# A minibinder interface on a SUI1 domain-containing protein

An arginine set between two glycines in a loop is the most distinctive residue of this site on the target, a SUI1 domain-containing protein. The rest of the site comprises strands, a second glycine-rich loop and a pair of lysines on a helix. All structures and outcomes described here come from prediction, and none has been measured.

Target sequence: MAKKAASFAALGGLVFSTDAGRHCPDCRQPVDACTCKQTVIPAGDGIARVRRESKGRGGKTVTTITGVPLAEDALKDLATTLKKRCGTGGALKDGIIEIQGDHVELLLAELIKHGFKAKKSGG

Starting binder sequence: GNHNYYEIREIKMDIFMDLQEEANPELKKEAKKRGKSIDKVMELQSKYMQMFMDGDYDEAIEGFKKDREDLMEEIKQ

Predicted starting complex, target first:
Amino acid sequence: MAKKAASFAALGGLVFSTDAGRHCPDCRQPVDACTCKQTVIPAGDGIARVRRESKGRGGKTVTTITGVPLAEDALKDLATTLKKRCGTGGALKDGIIEIQGDHVELLLAELIKHGFKAKKSGG
Amino acid sequence: GNHNYYEIREIKMDIFMDLQEEANPELKKEAKKRGKSIDKVMELQSKYMQMFMDGDYDEAIEGFKKDREDLMEEIKQ
Repeated sequence: MAKKAASFAALGGLVFSTDAGRHCPDCRQPVDACTCKQTVIPAGDGIARVRRESKGRGGKTVTTITGVPLAEDALKDLATTLKKRCGTGGALKDGIIEIQGDHVELLLAELIKHGFKAKKSGG
Repeated sequence: GNHNYYEIREIKMDIFMDLQEEANPELKKEAKKRGKSIDKVMELQSKYMQMFMDGDYDEAIEGFKKDREDLMEEIKQ
């Protein structure tokens, strides 16, 4: 039996999709019938919400940002920019950006500067 | 009762955040002293914050401890 071990399918799927793909790579439906393009930006009112949260028994502060109307890849780029502005680390999970420390006012200003509607949450 | 699931996570959260609060200023201070960017410090912090949020608490704590020491030695070179 010929095994496909020596024939690395030449980088065909991702690199050569010029006009051959009448199918959505995400849902594999024809592009005319594809409904998955509406999942690029999460549903919501388009307003980013910045919240100060206390974690652990020592009351350590993180700042969370929810509701940013961006797809995952663009959201990762924004999170990287915001972490650099705050000078600290952070994480991104399920559309929520978490940045270590208390940065509510700085992050509000940065989000507005980047063209997002933003407000403080929990107040 | 099985109260230990939530208490274990909270205990590990305290340990992890104490490590971050201890390490981050020291790493940033040494990088600035050496004229080096703090980007690697923030990347290290973010890597293990992400791991912790994903539920890999012990891996985040132990991995941060190891990589923190390696990064400090790299910065001092």

In the starting model, binder helix 1 lies along target residues Lys55 to Lys60 and reaches Gly87. Binder helix 2 runs from target Lys83 and Lys84, across the Gly87–Gly89 loop, to Lys93. Each trial mutates the current lead, initially this starting design, and is judged against it.

## The binder helices along the target's strands

Trial 1, M17S/K28M in helix 1, is predicted to be damaging. In the current lead, binder Met17 rests against target Lys60, and binder Lys28 hydrogen-bonds to the backbone of target Gly87. The mutant cannot be placed reliably. Serine offers less nonpolar surface and a methionine side chain cannot donate that bond, so either change could be responsible.

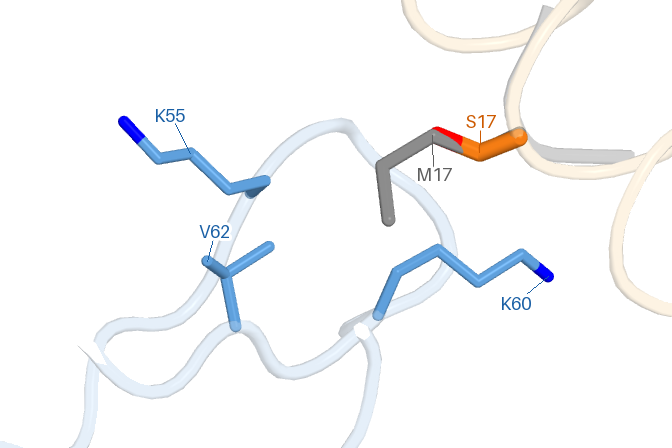
M17S beside target Lys55, Lys60 and Val62, with the old side chain in gray, the new one in orange and target residues in blue. These views use one predicted model apiece and draw its polar contacts as dashes; the discussion ignores those that don't recur across predictions.

D18E, in trial 2, is predicted to be tolerated, with no real change, and is not kept. Asp18 in binder helix 1 forms a salt bridge with target Lys60. Glutamate preserves the charge on a longer side chain, but the modelled complex is too uncertain to show whether the bridge survives.

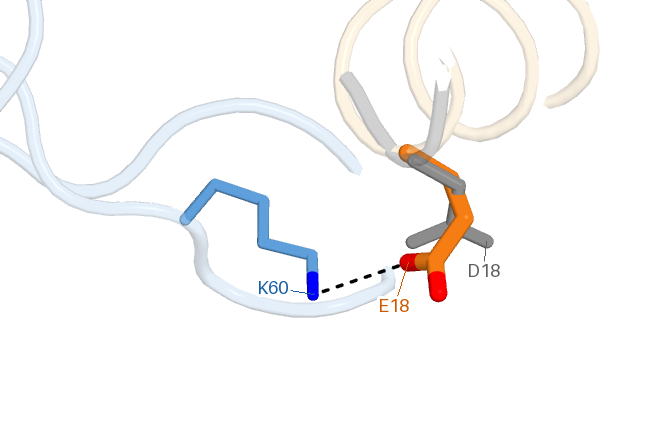
D18E with target Lys60.

Trial 3 introduces Q45Y/M53L in helix 2, a pair predicted to be damaging. Binder Gln45 hydrogen-bonds to target Thr88 and the Gly89 backbone, while binder Met53 lies across target Ala91, Lys93 and Glu98. A bulky ring or a shorter, branched chain might disturb these contacts, although no dependable pose emerges to distinguish the two.

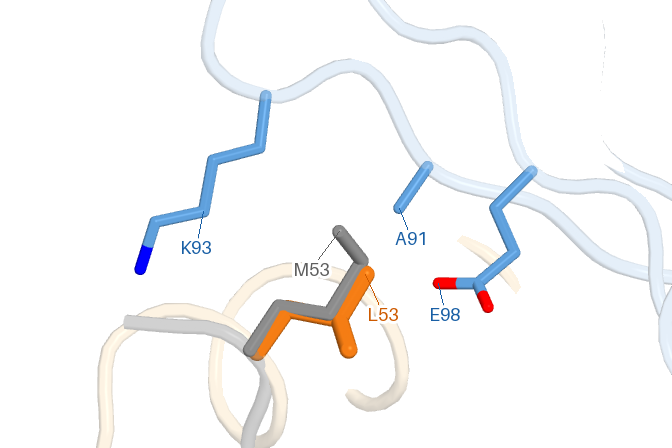
M53L near target Ala91, Lys93 and Glu98.

For E21D/D54R in trial 4, the predicted effect is damaging. Glu21 in binder helix 1 contacts target Lys60, and Asp54 in binder helix 2 forms a salt bridge with target Lys93. The mutant's placement is unresolved. Arginine would probably repel Lys93, and the shorter aspartate may reach Lys60 less well.

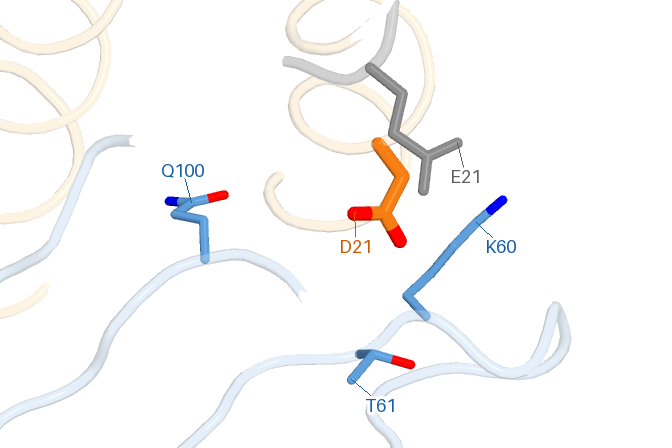
E21D with target Lys60, Thr61 and Gln100.

Trial 5, Q45D/M49W in helix 2, is also predicted to be damaging. It replaces the hydrogen-bonding amide of binder Gln45 together with binder Met49, which covers target Gly89, Gly90 and Gln100. A charge near the target backbone or an oversized ring could each be costly, but without a trustworthy pose the cause stays open.

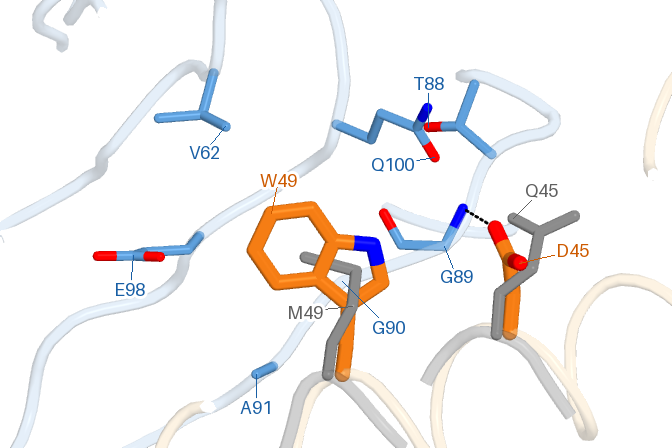
Q45D/M49W among target Val62, Thr88, Gly89, Gly90, Ala91, Glu98 and Gln100.

## Helix 1 at the target's Arg57 loop

In trial 6, D14E/E21D is predicted to be damaging. Binder Asp14 sits against target Gly56 and Arg57 and hydrogen-bonds to the Arg57 backbone, while binder Glu21 meets target Lys60. The mutant has no well-defined bound position. Both mutations conserve charge, which suggests that side-chain length matters at one or both sites.

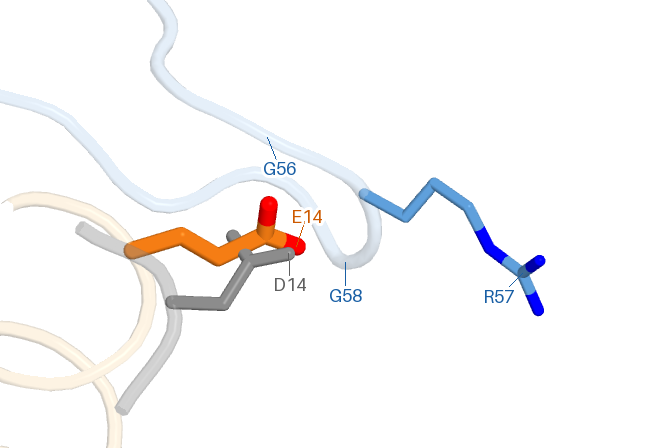
D14E beside target Gly56, Arg57 and Gly58.

Trial 7 makes D14S alone and is predicted to be damaging. Where binder Asp14 engages the target loop, the serine variant gives no reliable arrangement. A carboxylate is a good acceptor for exposed backbone NH groups, and a short, neutral hydroxyl is plausibly a poor substitute.

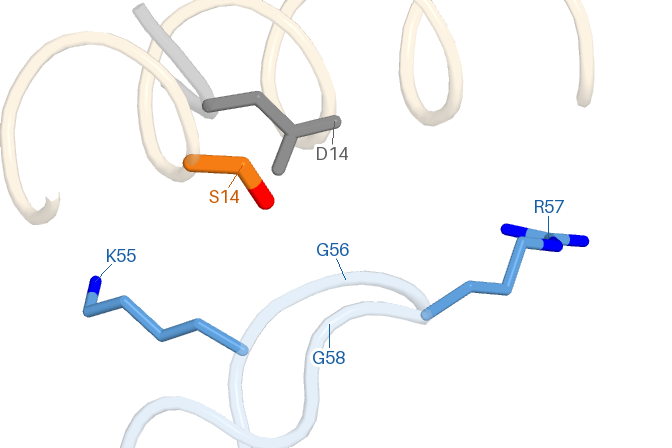
D14S beside target Lys55, Gly56, Arg57 and Gly58.

## The target's glycine-rich loops and Ala91 strand

M42I in helix 2, trial 8, is predicted to be strongly advantageous and gives the new current lead. Binder Met42 contacts target Lys84, Gly87 and Thr88. Ile42 retains Gly87 and Thr88, and binder Ile38 now also touches Gly87. The compact, less flexible isoleucine may seat the helix better on this loop, although the modest contact changes do not explain so large a gain.

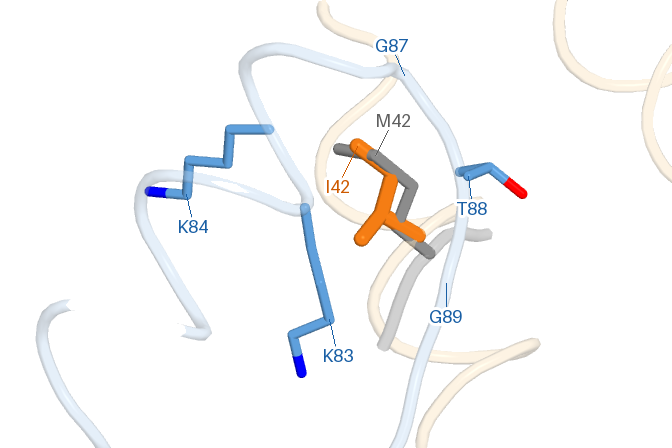
M42I with target Lys83, Lys84, Gly87, Thr88 and Gly89.

Trial 9, D14H/Q50L, is predicted to be severely damaging. In the current lead, binder Asp14 bonds to the backbone of target Arg57 and Gly58. His14 stays on the loop and reaches target Lys60, but lacks the Gly58 bond. In helix 2, binder Leu50 keeps the contact of Gln50 with target Ala91 but loses its bond to the Leu92 backbone. Either missing bond may contribute.

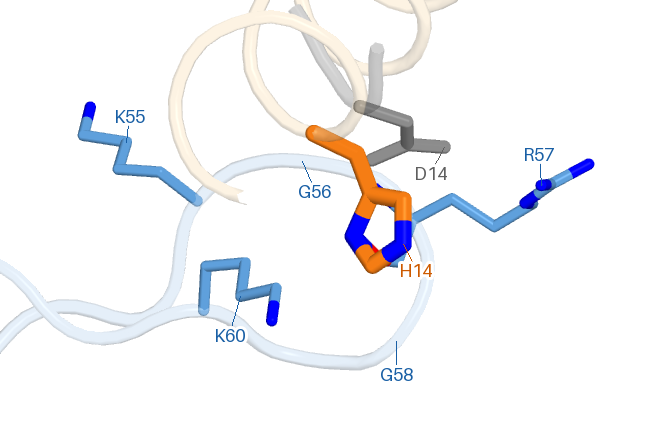
D14H with target Lys55, Gly56, Arg57, Gly58 and Lys60.

Q50S, in trial 10, is predicted to be tolerated, an essentially neutral change that is not carried forward. Binder Ser50 only grazes target Ala91 and lacks the glutamine's bond to the Leu92 backbone. That bond therefore seems dispensable, which makes D14H the likelier, though unproven, cause in trial 9.

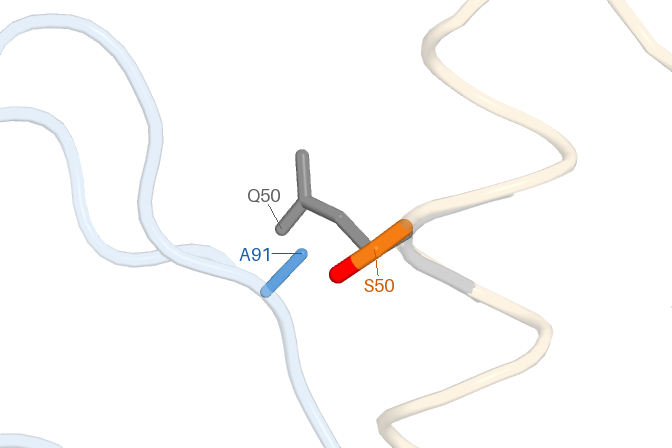
Q50S near target Ala91, with the old binder superimposed on the new pose.

Trial 11 combines E7Y/M49F and is predicted to be advantageous, so both mutations join Ile42 in the current lead. In helix 1, binder Glu7 has no lasting target contact, whereas Tyr7 lies against target Arg57. In helix 2, binder Phe49 keeps the methionine's contacts with target Gly90 and Gln100 and exchanges Gly89 for Val62 and Ala91. Hydrogen bonds also appear from binder Gln20 to target Gln100 and from binder Asn24 to the target Gly87 backbone. Aromatic rings suit both arginine side chains and the flat surface over a glycine, so either mutation may supply the gain.

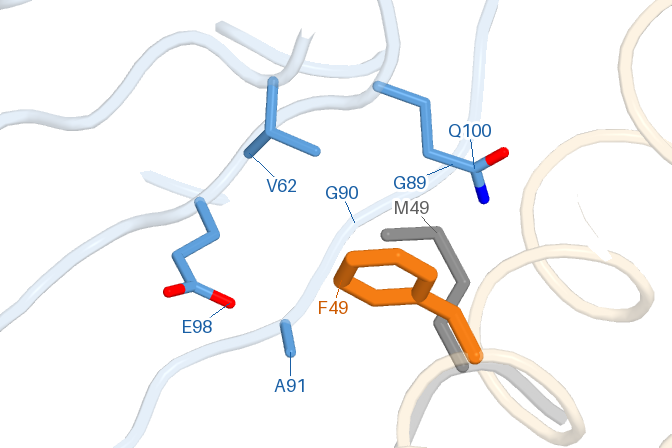
M49F among target Val62, Gly89, Gly90, Ala91, Glu98 and Gln100.

## Around target Gly56, Thr88 and Gln100

D14G/Q45N, in trial 12, is predicted to be highly damaging. Binder Gly14 loses the aspartate's bonds to the backbone of target Arg57 and Gly58. Binder Asn45 loses the glutamine's bonds to target Thr88 and Gly89, and only brushes Gly89 and Gln100. The bond from binder Asn24 to target Gly87 also disappears. Both helices thus give up polar contacts, and glycine may additionally destabilize helix 1.

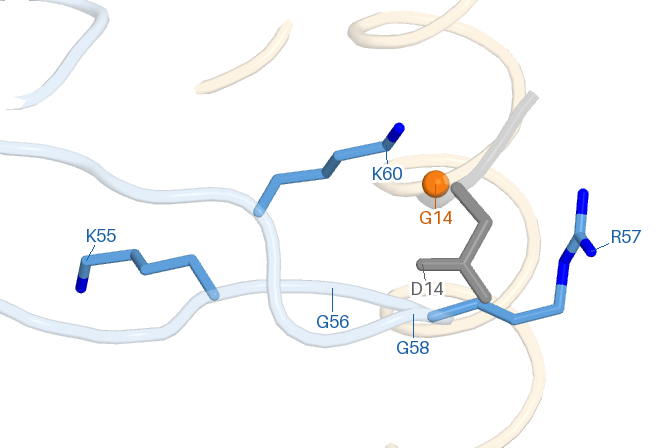
D14G with target Lys55, Gly56, Arg57, Gly58 and Lys60.

Trial 13, N24R/Q45H, is predicted to be advantageous, and both mutations enter the current lead. In helix 1, binder Arg24 trades the asparagine's bond to target Gly87 for contact with Thr88 and Gln100, including a hydrogen bond to Gln100. Binder His45 lacks the glutamine's bonds and makes only glancing contact with target Gly89 and Gln100. The long arginine may take over the patch that position 45 vacates, but neither mutation is tested alone.

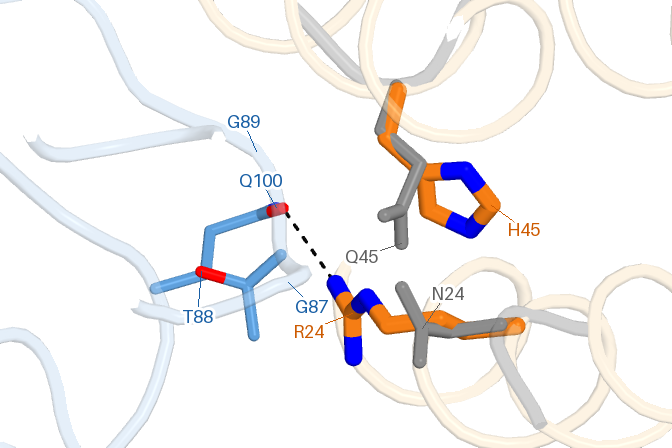
N24R/Q45H near target Gly87, Thr88, Gly89 and Gln100.

For E10W/R24I in helix 1, trial 14, the predicted effect is severely damaging. Binder Glu10 contacts target Gly56 and Arg57 and bonds to the Gly56 backbone, whereas Trp10 touches only Arg57. Binder Ile24 has no persistent contact in place of the arginine's hold on target Thr88 and Gln100. Binder Met13 also leaves target Lys55 and Gly56, and binder Asp14 loses its Gly58 bond, suggesting that the helix loosens at both mutated sites.

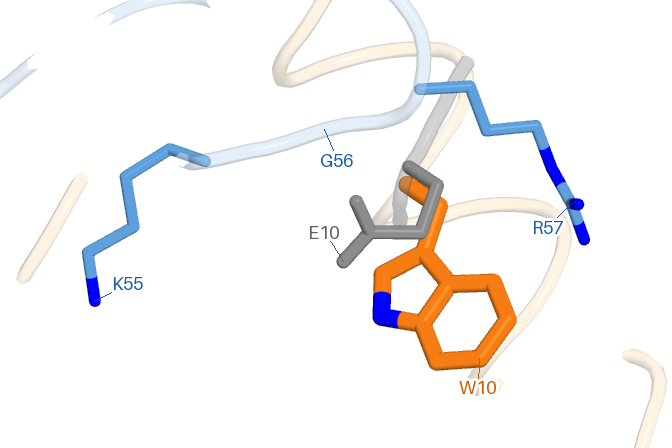
E10W beside target Lys55, Gly56 and Arg57.

## Helix 2 beside target Lys83 and Lys84

Trial 15, I42Y, is predicted to be strongly damaging. In the current lead, binder Ile42 nestles among target Lys83, Lys84, Gly87 and Thr88. Tyr42 hardly meets Thr88, and binder Lys28 loses its bond to the target Gly87 backbone. With isoleucine favored over both methionine and tyrosine, this junction of helix and loop appears to suit a compact aliphatic group.

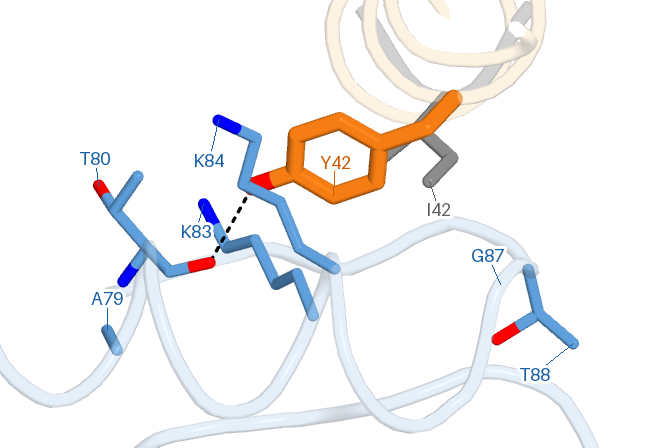
I42Y with target Ala79, Thr80, Lys83, Lys84, Gly87 and Thr88.

S46Y, in trial 16, is predicted to be highly damaging. Binder Ser46 sits against target Lys83 and hydrogen-bonds to the Gly90 backbone, while the mutant cannot be positioned with confidence. The helix probably passes too close to the target here to admit a ring.

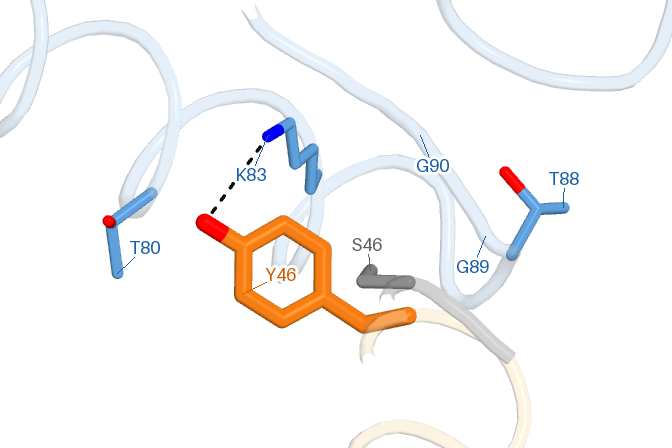
S46Y with target Thr80, Lys83, Thr88, Gly89 and Gly90.

Trial 17 pairs D39V/H45Y and is predicted to be severely damaging. Binder Asp39 forms a salt bridge with target Lys84, whereas Val39 makes no sustained contact. Binder Tyr45, like His45, only skims target Gly89 and Gln100. Binder Arg24 and Phe49 also lose touch with target Thr88 and Glu98, respectively. The missing salt bridge is a plausible cause, but the larger ring may share the blame.

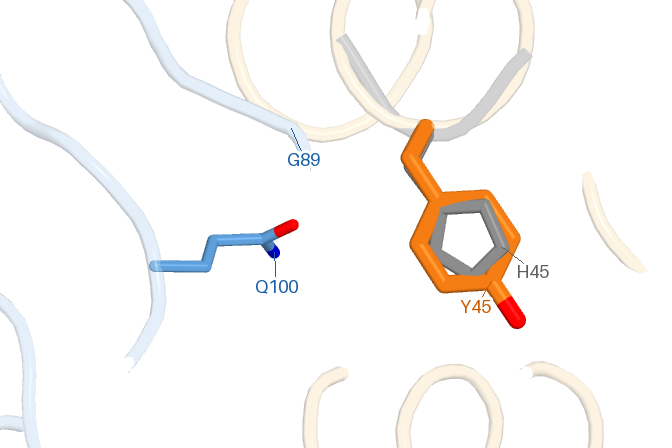
H45Y near target Gly89 and Gln100.

## The whole interface

The best design is that of trial 13, carrying E7Y/N24R/M42I/Q45H/M49F. Together these mutations are predicted to be strongly advantageous over the start, and the interface is modelled with confidence.

Final binder sequence: GNHNYYYIREIKMDIFMDLQEEARPELKKEAKKRGKSIDKVIELHSKYFQMFMDGDYDEAIEGFKKDREDLMEEIKQ

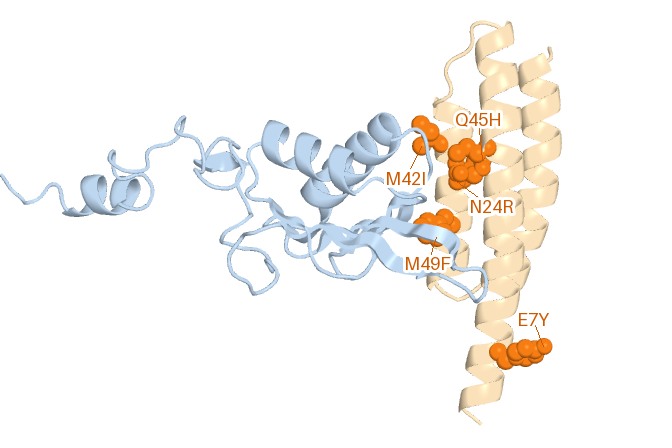
The whole final complex, with the target in pale blue, the binder in pale orange and side chains that differ from the start as orange spheres.

The predictions favor a binder that hydrogen-bonds to the target's glycine-rich backbone and fits closely over it. On binder helix 1, Asp14 and Glu10 supply carboxylates to the target's Gly56–Gly58 loop, and every trial replacing Asp14 is predicted to be damaging. Binder Tyr7 against target Arg57 and the long, polar binder Arg24 at target Thr88 and Gln100 are also favored, though each arrives with a second mutation.

On binder helix 2, the clearest predicted preferences are a compact, branched hydrophobic residue at 42 and a small hydrogen-bonding one at 46. Binder Phe49, introduced with Tyr7, provides a flat ring over target Gly90 and Ala91. Acidic binder residues meet the target's lysines, with Asp18 and Glu21 at Lys60, Asp39 at Lys84 and Asp54 at Lys93.

The predictions leave room for glutamate at binder position 18 and serine at 50. They argue against tyrosine at 42 or 46 and against replacing Asp14. On the weaker evidence of paired mutations, they also disfavor tyrosine at 45 and the removal of binder Glu10, Arg24 or the acids facing the target's lysines.